Replacements in a minibinder against a CENP-V/GFA domain protein

The target was a CENP-V/GFA domain-containing protein from Sphingomonadales.

Target sequence: MPTTITGGCRCGQLRYRFEQDGPLLNYCCHCIDCQKSTASAFADQVIVSTDALTLTGRNMTFSTERPSGGTTINRHCPDCFSRVCNANTVYPAMTIVRGGTLDDPSGLEPFAHMWSSRKRSWIAIDHGVPTFPESPDPAEFMRLAMARRAG

Starting binder sequence: HRDADDYEREIDDIFRELPADSADIAAKYSREEILEILARMLRRVSRKGDLAERLYEELKGLGPEQLVWFMVFLAFFYYVNDDHPDDRRR

The two are predicted to dock like this:
Amino acid sequence: MPTTITGGCRCGQLRYRFEQDGPLLNYCCHCIDCQKSTASAFADQVIVSTDALTLTGRNMTFSTERPSGGTTINRHCPDCFSRVCNANTVYPAMTIVRGGTLDDPSGLEPFAHMWSSRKRSWIAIDHGVPTFPESPDPAEFMRLAMARRAG
Amino acid sequence: HRDADDYEREIDDIFRELPADSADIAAKYSREEILEILARMLRRVSRKGDLAERLYEELKGLGPEQLVWFMVFLAFFYYVNDDHPDDRRR
Repeated sequence: MPTTITGGCRCGQLRYRFEQDGPLLNYCCHCIDCQKSTASAFADQVIVSTDALTLTGRNMTFSTERPSGGTTINRHCPDCFSRVCNANTVYPAMTIVRGGTLDDPSGLEPFAHMWSSRKRSWIAIDHGVPTFPESPDPAEFMRLAMARRAG
Repeated sequence: HRDADDYEREIDDIFRELPADSADIAAKYSREEILEILARMLRRVSRKGDLAERLYEELKGLGPEQLVWFMVFLAFFYYVNDDHPDDRRR
């Protein structure tokens, strides 16, 4: 039976829920862009099928152009400016939810870290979690996601 | 006989034209077709050939709903979400 996962912006006006079958599929990206966009040490990226995600409340969008093409649409609360998720116009069927906006973050156990070449030196990564200096090989990343879902 | 370049272009076209909605993918492709497309995609995108073969064996054990999910996941990651402009920071 899938589990309903909930979250939202800091002020509570923009909310989301999604159905998750099995453990959360989240990874951490340590690139400089993610550090700046979160104003923190890394982004905790939760992978969700867009058709499983329901937003309620008002949201505003902010767009960024990607080097590979397409536009990343970032969704923010217009009242408190928290970004809760983003998707890309080239393939909008997947949405990335910011893990820090979950109501219950206890399931945020990343199956991988990427761009560790940019990781702040004071962040310790748990032993055994796969870690990549830059973007991982897509098949390897898929293998890790498959193993996480089986668990 | 197709050579490797023709084969890879065909896979890229499939990925590029992949429906955005999971229901549309399921309507367009049978389970066996999804499995074959996934196997071909993995061989195309991975620098680790034996990894693609091992993943194919695991994929064969999945139901059609999970196969669609991983097709969408791989398309998203490979063509959309993996391009980080990080190094332009400096």

All structures and effects on binding here were computed, not measured, and may be mistaken.

Trial 1. With L59E, the binder scored far below the starting design, which remained the reference. L59, in the binder's fourth helix, had rested against target M142 and M146, and the variant could not be placed reliably. Methionines offer a carboxylate nothing in return for the water it sheds, which probably made glutamate costly here.

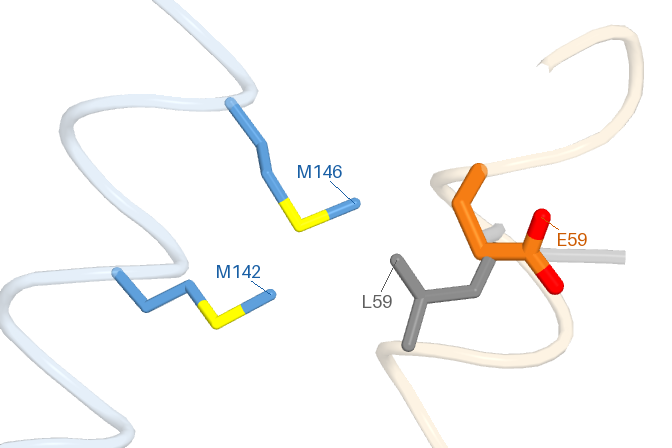
Binder L59E laid onto the earlier pose, with the old side chain gray, the new one orange and target M142 and M146 blue. In every panel, a dashed line is a polar contact in that particular model; a bond that most other predictions lack is treated as absent in the text.

Trial 2. L42E made the binder far less likely to bind, by the model, and was dropped. L42, in the third helix, had touched target A139. No dependable complex emerged for the glutamate variant. A charge was presumably unwelcome beside this nonpolar spot, though it may also have disturbed the binder's own fold.

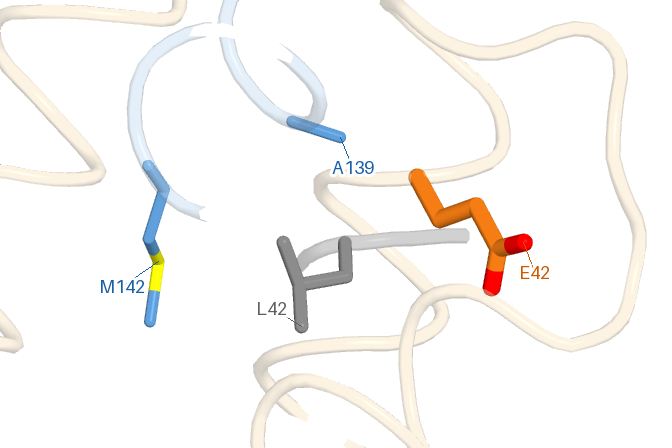
Binder L42E laid onto the earlier pose, near target A139 and M142.

Trial 3. L51M left predicted binding essentially unchanged, and the reference stood. Methionine met target A139 and E140 from the fourth helix just as leucine had, so one flexible nonpolar side chain apparently served as well as the other. Binder K48 gained contact with target D137 and a salt bridge to E140, without evident benefit.

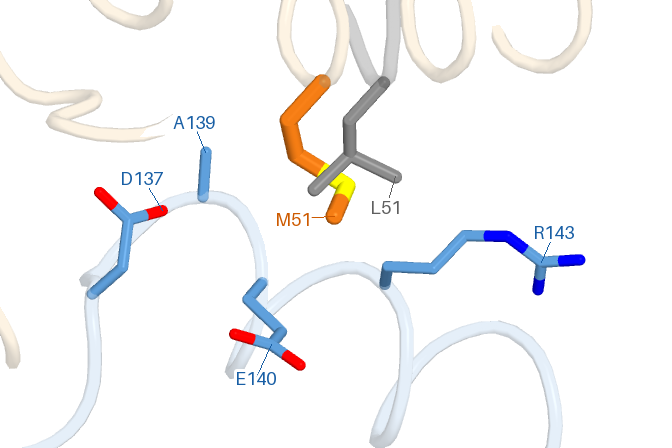
Binder L51M with target D137, A139, E140 and R143.

Trial 4. After L55Y, E58R and D82E together, predicted affinity fell sharply, and none was kept. In the fourth helix, L55 had lain against target A139 and R143, while E58 only grazed M146. Binder loop residue D82 had been marginally near target S135 and P136. The variant's placement was too uncertain to read. Tyrosine may have crowded the target helix, or arginine repelled target R143, but the replacements could not be separated.

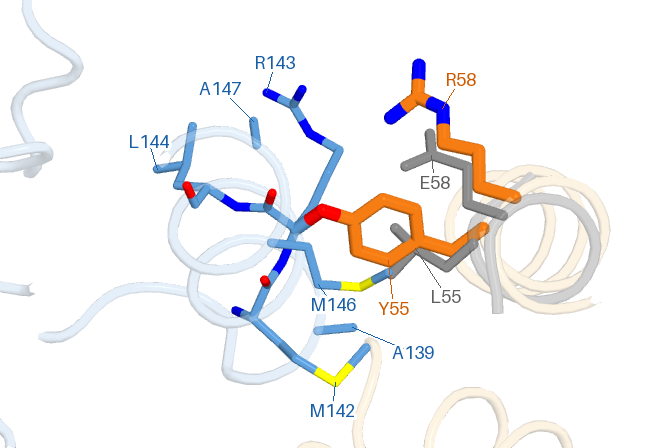
Binder L55Y and E58R near target A139, M142, R143 and M146.

Trial 5. F73W with V80I, both in the fifth helix, scored about level with the reference and was not carried forward. F73 had sat among target I47, F141, M142 and A145. Tryptophan kept I47 but traded those helical partners for strand residues L25 and M94. Binder V80 had touched target N88, V90 and Y91, whereas isoleucine touched Y27, Y91 and F141. The binder shifted, apparently exchanging one set of nonpolar contacts for a comparable one.

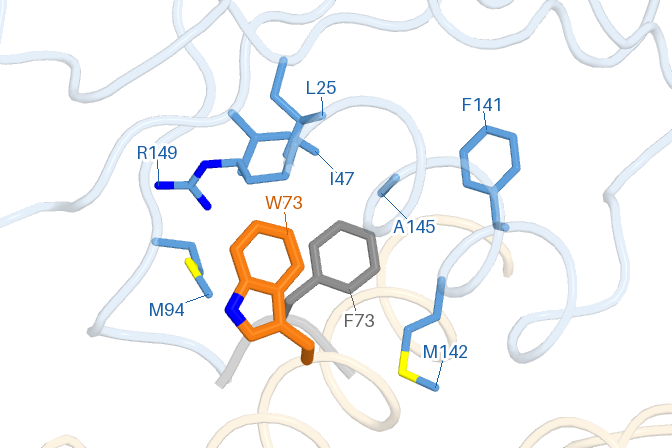
Binder F73W among target L25, I47, M94, F141, M142 and A145.

Trial 6. The pair L51R and F76L was predicted to bind far worse and was discarded. Binder L51 had contacted target A139 and E140, and F76, in the fifth helix, had covered target M94 and I96. The model found no convincing arrangement for the variant. Arginine might have paired with E140, but it removed a nonpolar side chain, while leucine offered less surface than phenylalanine. Either could have been responsible.

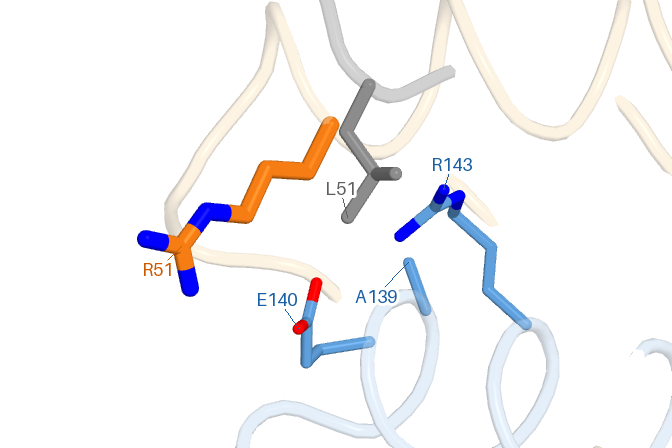
Binder L51R beside target A139, E140 and R143.

Trial 7. Predicted binding was reduced by L74R with R89S, so the reference stayed. L74, in the fifth helix, had nestled against target P138 and M142, and R89, in the sixth, had only brushed target D33. Neither new residue held a consistent contact. The binder moved, and its L18, A20 and L59 lost target Y91, P92 and M142, respectively. Arginine's poor match to a nonpolar patch was the likelier cause, though it was not tested alone.

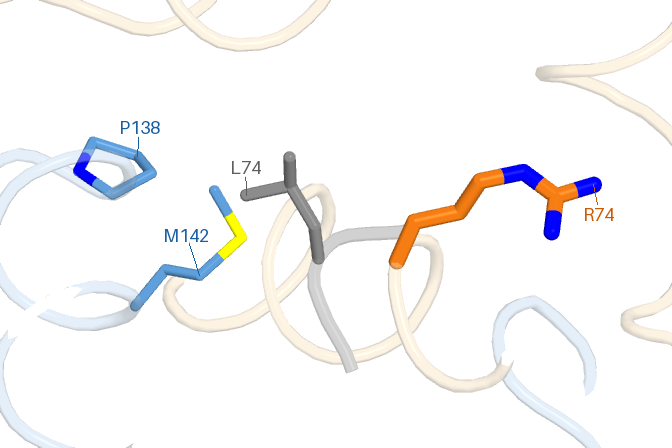
Binder L74R near target P138 and M142.

Trial 8. With F15V and W69F, predicted affinity rose, and this variant became the reference. In the first helix, F15 had made no lasting target contact, but valine reached target Y91. In the fifth, W69 had touched target L25, M94 and R149 and hydrogen-bonded to S49; phenylalanine lay against L25 and I47. Binder S22 now bonded to target S49, and the backbones of binder A20 and A23 bonded to target A93 and D51, although binder L42, V45 and S46 lost contacts. The smaller side chains may jointly have let the segment around position 22 settle closer.

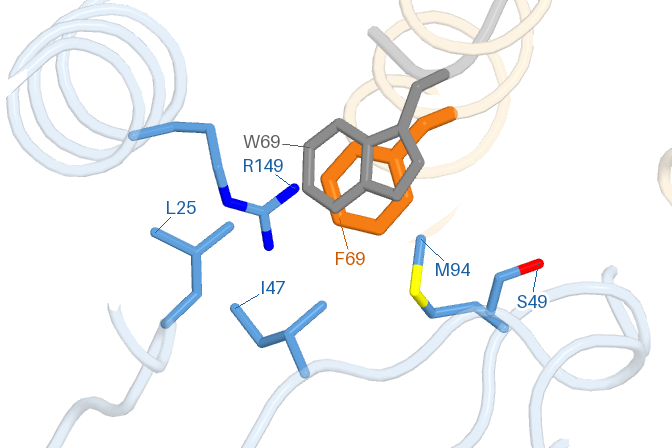
Binder W69F with target L25, I47, S49, M94 and R149.

Trial 9. L38M with F73W scored below the reference and was set aside. Position 38, in the third helix, only skimmed target M142 as either residue. Binder W73 retained phenylalanine's partners, target I47, F141, M142 and A145, and added L25, M94 and F111. Elsewhere, binder H84 gained a hydrogen bond to target W115, and binder Y78 lost target P138. These contacts did not explain the decline. As in trial 5, a variant with the larger ring brought no gain.

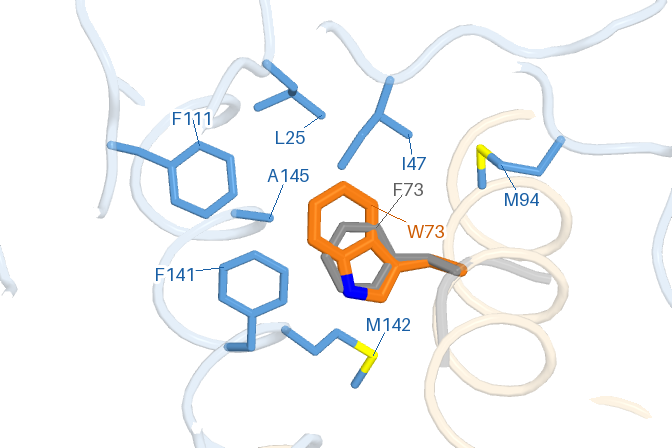
Binder F73W among target L25, I47, M94, F111, F141, M142 and A145.

Trial 10. The combination of L59W, F73D and P85R was far less likely to bind, by the model, and was rejected. Binder L59 had contacted target M142 and M146, F73 had occupied the nonpolar pocket, and P85, in the sixth helix, had lightly touched target D33 and R66. No trustworthy binding geometry resulted. Burying aspartate beside target I47 and F141 was the most obvious liability, but the other replacements could have contributed.

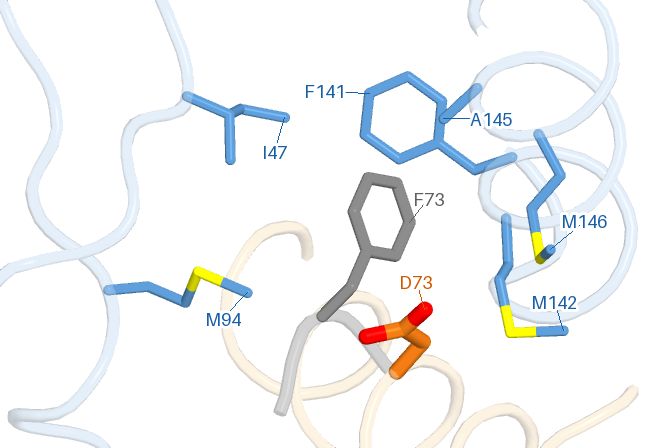
Binder F73D among target I47, M94, F141, M142, A145 and M146.

Trial 11. Predicted affinity fell steeply with F70I, A75F and R89Y, leaving the reference in place. In the fifth helix, F70 had spanned target M142, A145 and M146, and A75 had abutted target Y91. Binder R89 had no persistent partner. The model could not settle on a complex. Isoleucine may have covered the target helix poorly, or phenylalanine may have collided with Y91; neither idea was tested separately.

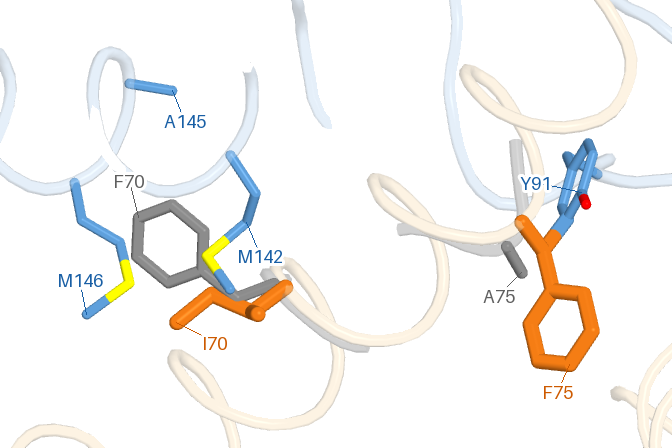
Binder F70I and A75F with target Y91, M142, A145 and M146.

Trial 12. L59Y, L74V and R89E together were predicted to bind much worse and were not retained. Binder Y59 kept target M146 but lost M142, and the shorter V74 kept target M142 but lost P138. Position 89 stayed clear of the target. The hydrogen bonds that binder A20, S22 and A23 had gained in trial 8 also disappeared. A poorer fit along the target helix may have loosened this other edge of the interface.

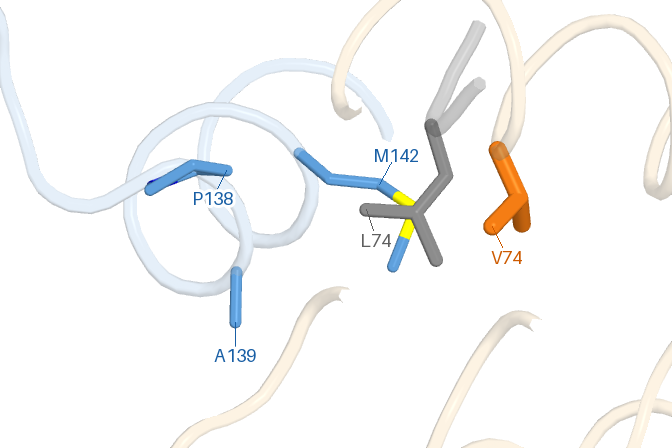
Binder L74V near target P138, A139 and M142.

Trial 13. Predicted binding was improved by Q66D, V80E and D82Q, and all were carried into a new reference. At one end of the fifth helix, Q66 had lacked a regular partner, whereas aspartate formed a salt bridge with target R149. Near the other end, V80 had touched target N88, V90 and Y91 and made a backbone hydrogen bond to R66; glutamate formed a salt bridge with that arginine. Binder Y79 picked up target V90, and position 82 remained unengaged. Unlike the carboxylates of trials 1, 2 and 10, these had positive partners, which plausibly explained the shared gain.

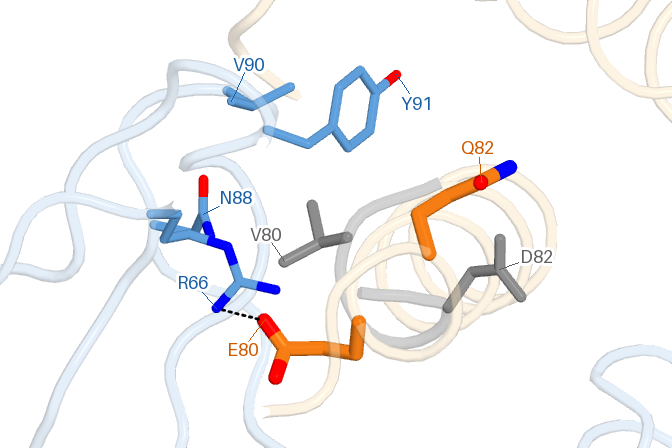
Binder V80E and D82Q near target R66, N88, V90 and Y91.

Trial 14. A75G scored above the reference and took its place. Binder A75 had pressed against target Y91, which glycine hardly reached. Binder F73 gained target M94, Y78 regained target P138, and the S22 backbone bonded to target D51, while binder L18 and L42 lost contacts. Glycine usually destabilizes a helix, but removing the methyl group may have let this one seat better. That would also fit the poor showing of the variant containing A75F.

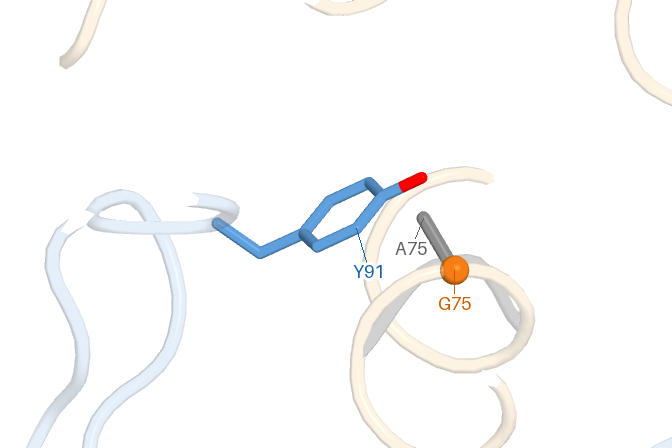
Binder A75G beside target Y91.

Trial 15. With F70A and F73L, predicted affinity fell, and the reference was retained. Binder A70 still touched target M142 and M146 but no longer reached A145 or R149. Binder L73 also met M142 and M146, giving up target I47, M94, F141 and A145. Binder S46 and R47 gained hydrogen bonds to target D137, but V15 and A20 lost their contacts. Removing both rings probably left the nonpolar surface underfilled.

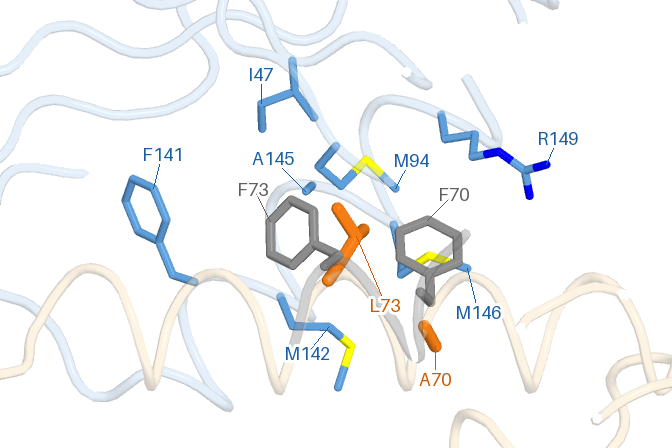
Binder F70A and F73L with target I47, M94, F141, M142, A145, M146 and R149.

The best design came from trial 14 and carried F15V, Q66D, W69F, A75G, V80E and D82Q. It was predicted to bind far better than the start, with a confidently modelled interface.

Final binder sequence: HRDADDYEREIDDIVRELPADSADIAAKYSREEILEILARMLRRVSRKGDLAERLYEELKGLGPEDLVFFMVFLGFFYYENQDHPDDRRR

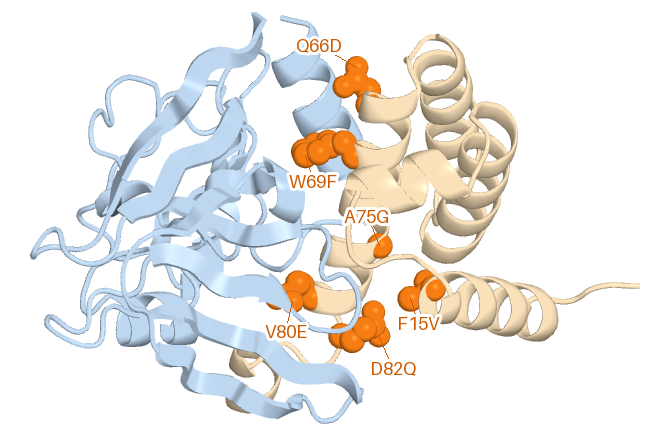
The final complex, with the target pale blue, the binder pale orange and side chains that differ from the start as orange spheres.

Overall, the predictions favored a nonpolar face on the binder's fifth helix, with phenylalanines at 69, 70, 73, 76 and 77 covering target L25, I47, M94, I96 and the helix from F141 to M146. Leucines at binder positions 55, 59 and 74 suited that target helix, and position 51 accepted leucine or methionine. Smaller side chains were preferred near target Y91: glycine at 75 and, in combination with F69, valine at 15.

At the rim, the predictions favored acidic residues at binder 66 and 80, facing target R149 and R66. The final model also held backbone hydrogen bonds from binder A20, S22 and A23 to target A93 and D51, and a salt bridge from binder D86 to target R118, though these positions were never varied. The clearest thing to avoid was glutamate at binder 42 or 59. On evidence from combined replacements only, the predictions also disfavored charge at 51, 73 or 74, aromatic bulk at 55, 59 or 75, and loss of the rings at 70, 73 or 76.